Client: A histidine on one of the target's helices stands out at this site. What are we starting from?

Consultant: That histidine meets the first binding loop of a nanobody directed at GrpE from an Acidobacteriota bacterium. The structures and binding effects here, however believable, are all computed rather than measured.

Client: Here is the target: MEKDAIEKVESPECLEASDTPEPTPSELERLEQELEATRDQLLRTLADFENYRRRIEKEAESIGQAGKRDLLLGLLDVMDSFDQASHLTAEEAEASQGLQAIHRQLLNLLESHGVKPFHSLGEKFDPQLHEAVDTVEAEEVGVEPGTIVQEYQKGYRWDGRVLRPARVQVAR

And the starting nanobody: EVQLVESGGGQVETGGSLRLSCQASGSEVTVDYQAWFRQRPGKEREFVATIELFFSSPTYGSSVKGRFTISRDNAKSTVYLQMNSLKPEDTAVYYCYATRRKKQSWGQGTQVTVSS

Consultant: Numbering runs sequentially along each chain, with no antibody scheme. Each mutant is compared with the baseline, the best design so far.

Client: Binder T50, in CDR2, grazes target L121. What is the predicted effect of T50I on binding?

Consultant: Decline. No reliable pose emerges, perhaps because there is little room for a larger side chain.

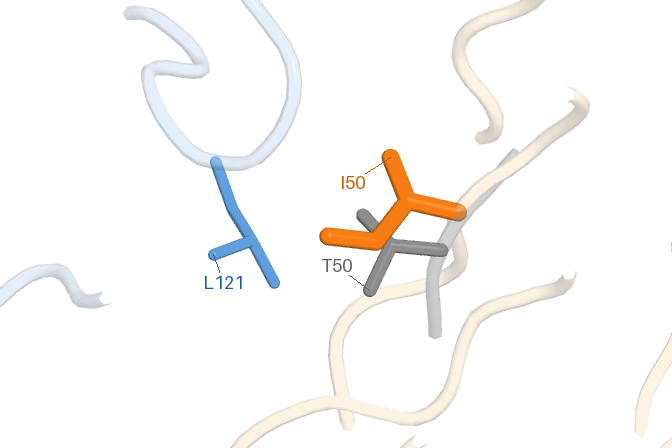
T50I beside target L121, with the old side chain gray, the new one orange and target residues blue. These views use one predicted model apiece and draw its polar contacts as dashes; the text counts only contacts that most of the models share.

Client: Binder K102, in CDR3, rests on target Y152. Is K102L predicted to bind more strongly or weakly?

Consultant: More weakly, with no dependable pose. That aromatic ring may prefer a long, positively charged partner.

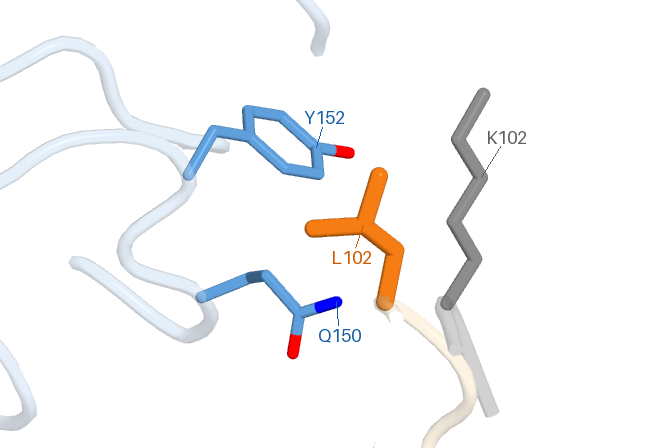
K102L with target Q150 and Y152.

Client: Binder A35, in CDR1, brushes target L121. Your verdict on A35M: tighter, looser or the same?

Consultant: Looser, by prediction, and its placement is uncertain. Methionine may be too bulky there.

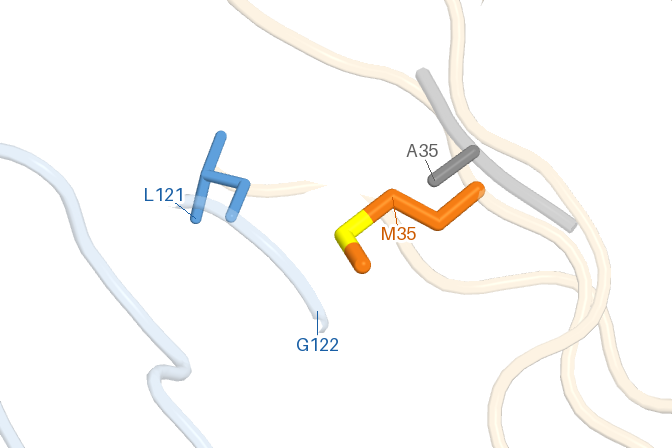
A35M with target L121 and G122.

Client: Binder T30 has no steady contact, T50 grazes target L121, and F54 lies against target S86, S96 and Q100. Would T30F+T50Y+F54W bind better or worse?

Consultant: Worse is the prediction, without a trustworthy pose. All three add bulk, but none can be blamed individually.

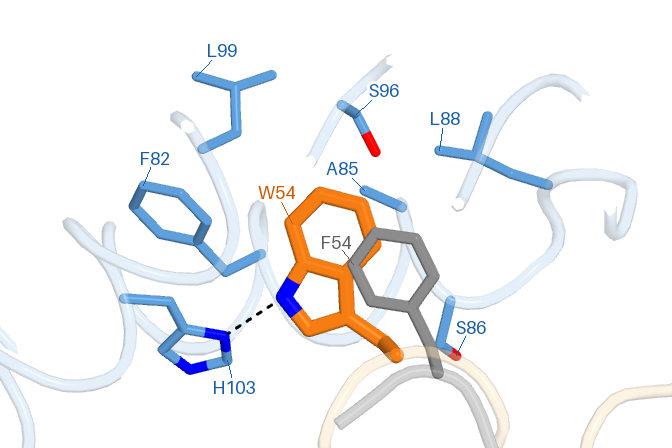
F54W among target residues including F82, S86, S96 and H103.

Client: Binder E52, in CDR2, forms a salt bridge with target K154 but sits near the like-charged D83. Would E52G be weaker or stronger?

Consultant: Probably neither; the predictions are roughly equal. Glycine makes no lasting contact, while binder Y33, L53 and T99 pick up packing. Losing an attraction and a repulsion together may cancel out.

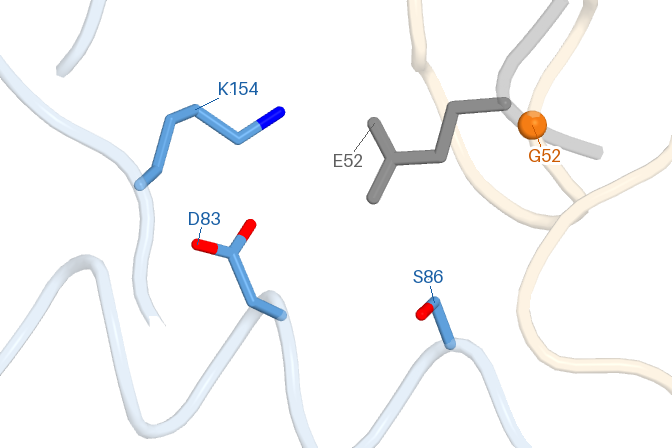
E52G with target D83, S86 and K154.

Client: And E52T, replacing that same glutamate? A verdict on the predicted change.

Consultant: None. Threonine also stays off the target, consistent with that trade-off. Binder T99 gains target Q150, and F54 loses target S86.

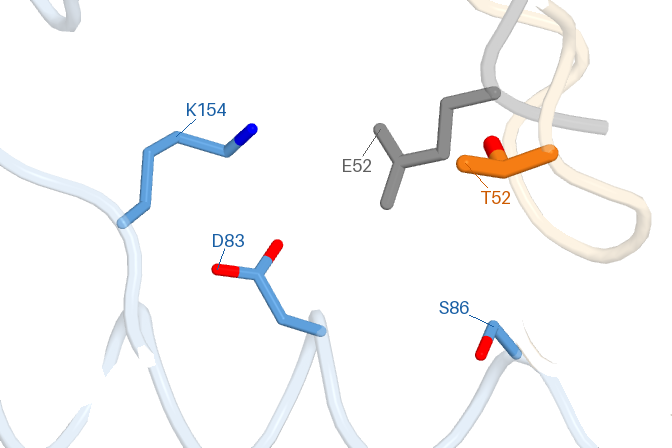
E52T with target D83, S86 and K154.

Client: Binder T99, in CDR3, lightly touches target V149 and Q150. Does T99K make a stronger or weaker binder?

Consultant: A weaker one in the prediction, with no convincing pose. A long, charged chain may fit poorly against that strand.

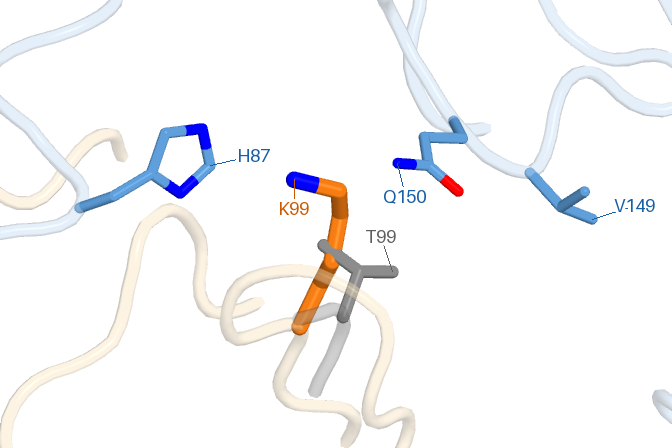
T99K with target H87, V149 and Q150.

Client: In CDR2, binder F54 packs against target S86, S96 and Q100, with a backbone hydrogen bond to Q100, and F55 meets Q100 and H103. In CDR3, Q104 hydrogen-bonds to target Q169. What is the verdict on F54L+F55Y+Q104I?

Consultant: Predicted tighter, so this becomes the baseline. L54 keeps target S86 and Q100, Y55 adds a hydrogen bond to H103, and I104 settles on V149 and Q150. Binder T99 gains target Q150, while Y33 leaves L121. The new hydroxyl and the greasy contact with the strand could both help, but the credit cannot be divided.

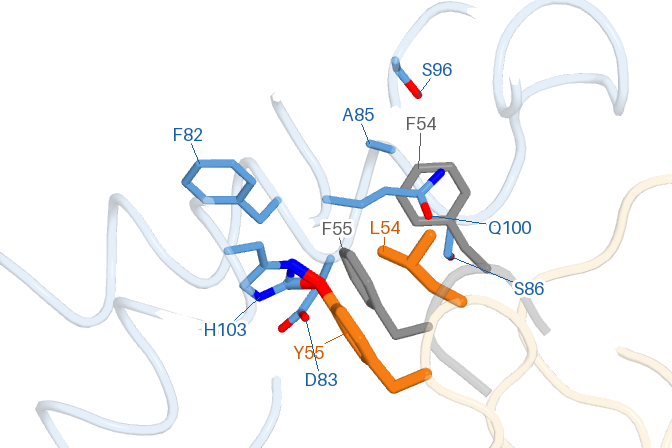
F54L+F55Y with target residues including S86, Q100 and H103.

Client: Binder T30, in CDR1, now touches target H87, L88 and T89 and hydrogen-bonds to the L88 backbone. T50 rests on target L121, and I104 on V149 and Q150. Is T30N+T50M+I104Q better or worse?

Consultant: Predicted worse, and the pose is unresolved, so the F54L+F55Y+Q104I baseline stays. Each mutant enlarging position 50 has fared poorly, though this one cannot isolate the cause.

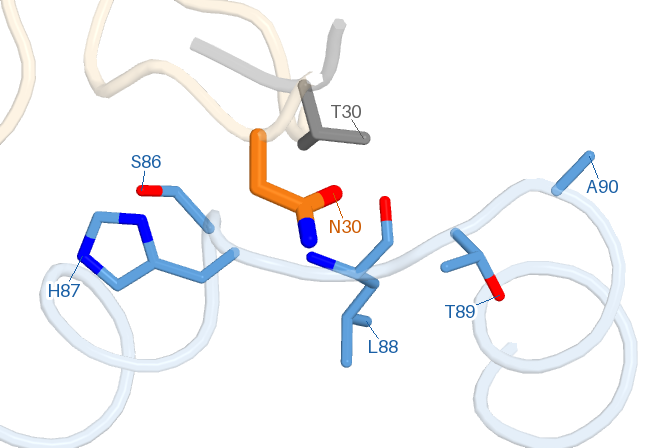
T30N with target residues including H87, L88 and T89.

Client: Binder E28, in CDR1, has no stable partner. Would E28R be weaker or stronger?

Consultant: Probably neither; computed binding is about equal. Arginine reaches target T89, but binder L54 loses S86, possibly an even exchange.

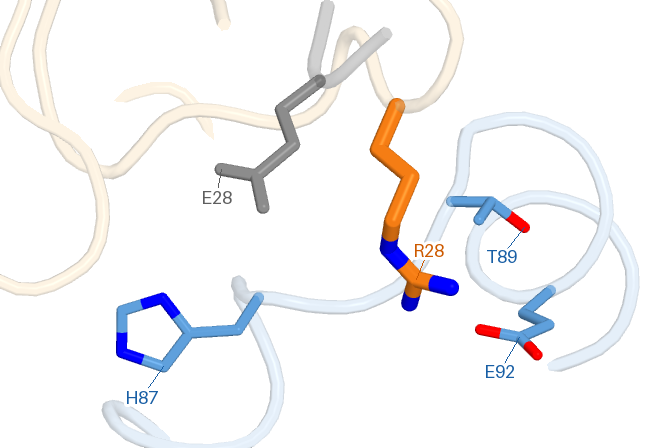
E28R with target H87, T89 and E92.

Client: Binder K102 lies on target Y152 and makes a backbone hydrogen bond to Q150. A verdict on the predicted effect of K102R?

Consultant: Improvement, and it is carried forward. Both contacts persist. Arginine's flat, charged tip may suit the tyrosine ring better than lysine does, something leucine cannot offer.

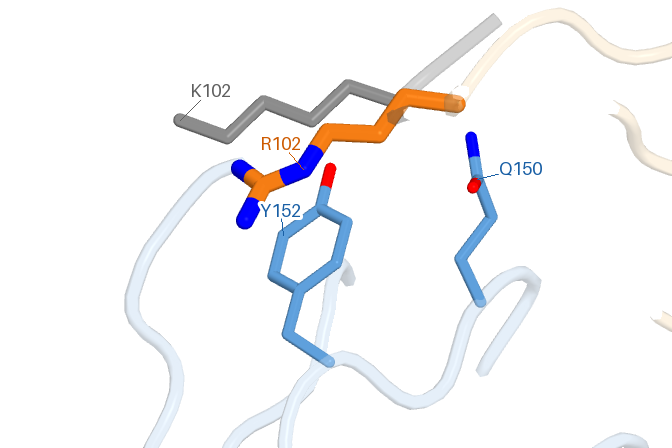
K102R with target Q150 and Y152.

Client: Binder V29, in CDR1, makes no consistent contact. Is V29R stronger or weaker?

Consultant: Stronger by prediction, and it joins the baseline. Arginine has no steady partner either, but binder L54 gains target A85 and Y55 gains F82. The effect may be indirect; the contacts do not reveal how.

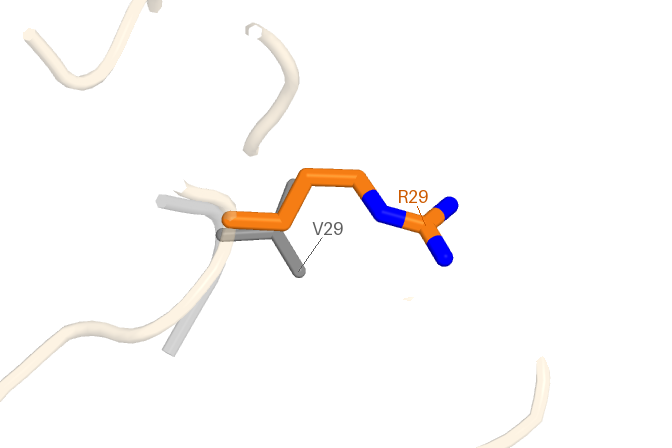
V29R, with the old binder overlaid on the new pose and no target residue near enough to draw.

Client: Binder T30 now sits against target T89. Tighter, looser or the same with T30L?

Consultant: Looser, as modelled. Leucine meets target A90 instead. Binder Y55 gains target L107 but loses its packing and hydrogen bond with F82, and L54 loses A85. That disturbance of CDR2 may be the cost.

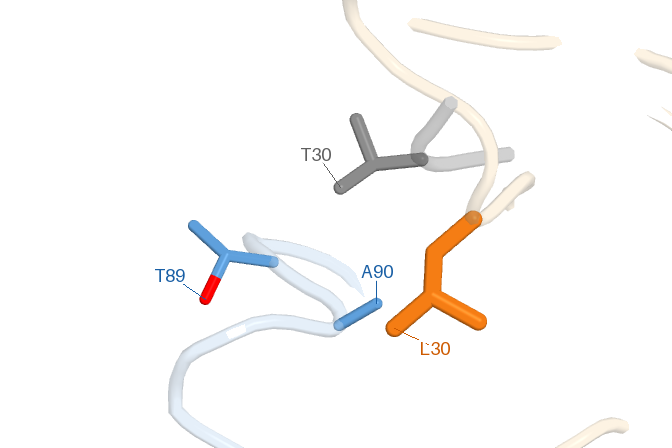
T30L with target T89 and A90, the old binder overlaid on the new pose.

Client: Binder V31 skims target H87 and L88, and K103 skims Q150. L54 contacts target A85, S86, A93 and Q100, with a backbone hydrogen bond to Q100. Would V31I+L54T+K103I be better or worse?

Consultant: Far worse in the prediction. Both isoleucines remain marginal, T54 only grazes target H103, and binder Y55 loses its bond to F82. Losing leucine's broad packing is the likeliest cause, though the three mutations are not separated.

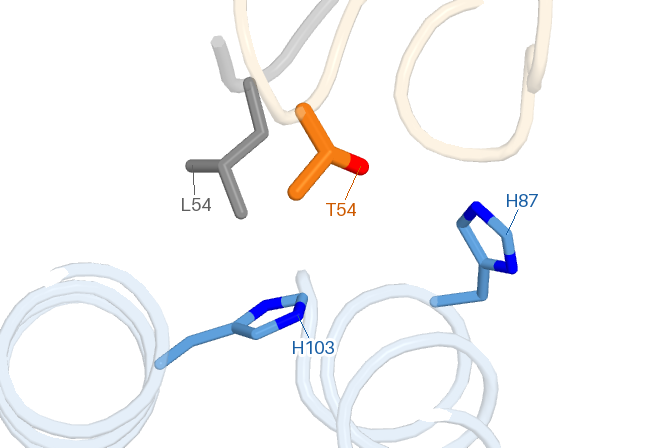
L54T with target H87 and H103, the old binder overlaid on the new pose.

Client: Binder E28 still lacks a partner. On the present baseline, would E28R be weaker or stronger?

Consultant: Weaker, the prediction says. Arginine only brushes target T89, A90 and E91. Binder T30 gains hydrogen bonds to target L88, but F37 trades L121 for V143, L54 loses A85, and Y55 loses its bond to F82. A mutation that was neutral earlier seems to unsettle contacts formed since.

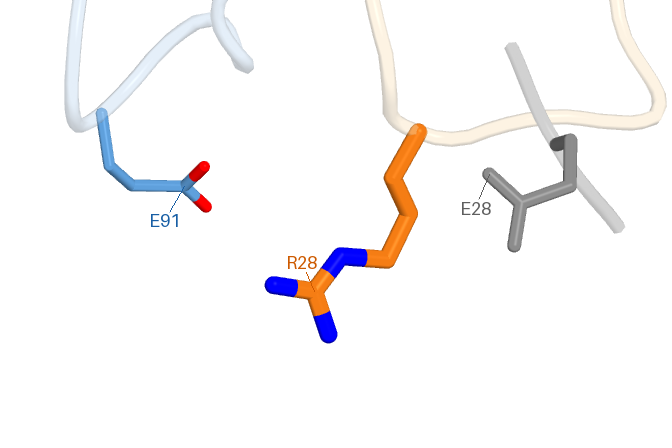
E28R with target E91, the old binder overlaid on the new pose.

Client: Binder Y33, in CDR1, hydrogen-bonds to the backbone of target E151. What is predicted for Y33R?

Consultant: Improvement, so it is kept. Arginine forms a salt bridge with E151, and binder T30 comes to rest on target H87. Pairing with the glutamate's charge probably explains the gain.

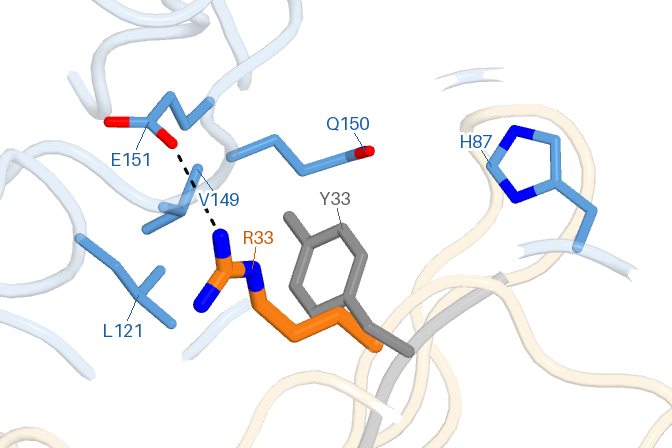
Y33R with target residues including H87, L121 and E151.

Client: With binder T30 resting on target H87, is T30I stronger or weaker?

Consultant: Neither; predicted binding is comparable, and threonine stays. Isoleucine touches target T89 instead. It branches near the backbone as threonine does, which may be why it is tolerated where leucine was not.

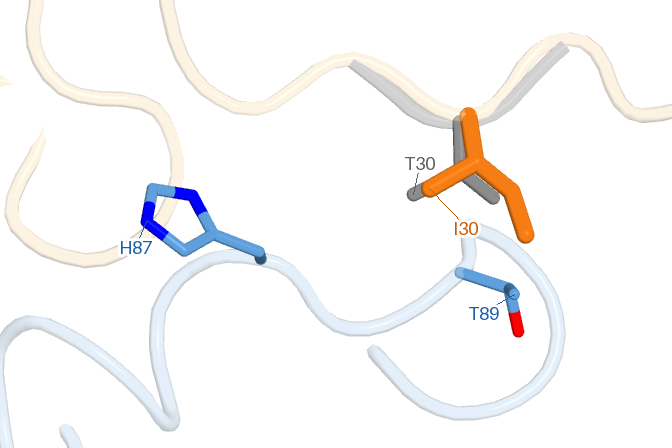
T30I with target H87 and T89.

Client: Which design comes out on top?

Consultant: The one carrying V29R+Y33R+F54L+F55Y+K102R+Q104I, predicted to bind far better than the start, with a confidently modelled interface: EVQLVESGGGQVETGGSLRLSCQASGSERTVDRQAWFRQRPGKEREFVATIELLYSSPTYGSSVKGRFTISRDNAKSTVYLQMNSLKPEDTAVYYCYATRRRKISWGQGTQVTVSS

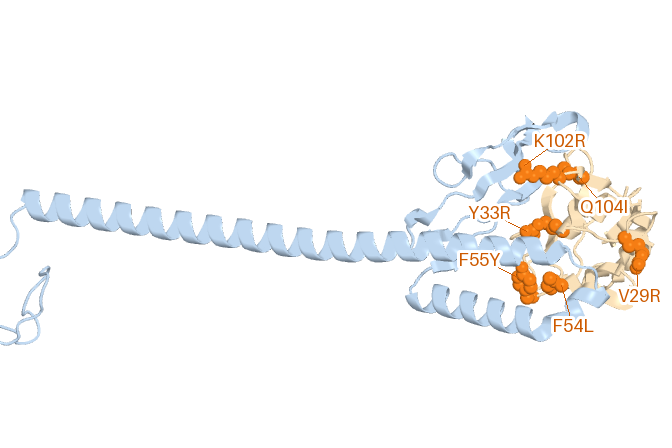
The final complex, with the target pale blue, the binder pale orange and side chains that differ from the start as orange spheres.

Client: So what does this target want from a binder?

Consultant: Along the target's strand, the predictions favor arginine at binder 33 for E151 and at 102 for Y152. Against its helices they favor leucine at 54, covering A85, S86, A93 and Q100, and tyrosine at 55, reaching F82 and H103. Those two arrived with isoleucine at 104, which covers V149 and Q150, so their support is shared. Arginine at 29 appears to help indirectly.

Several unchanged residues also carry the modelled interface: binder D32 holds target H87, the aromatic F37, F47 and Y97 surround L121, and framework E44 and R45 meet the stretch from V141 to E144. Position 52 tolerates losing its charge.

The predictions argue for keeping binder 35, 50 and 99 small, and against leucine at 30 or 102, arginine at 28 alongside arginine at 29, and probably a short polar side chain at 54.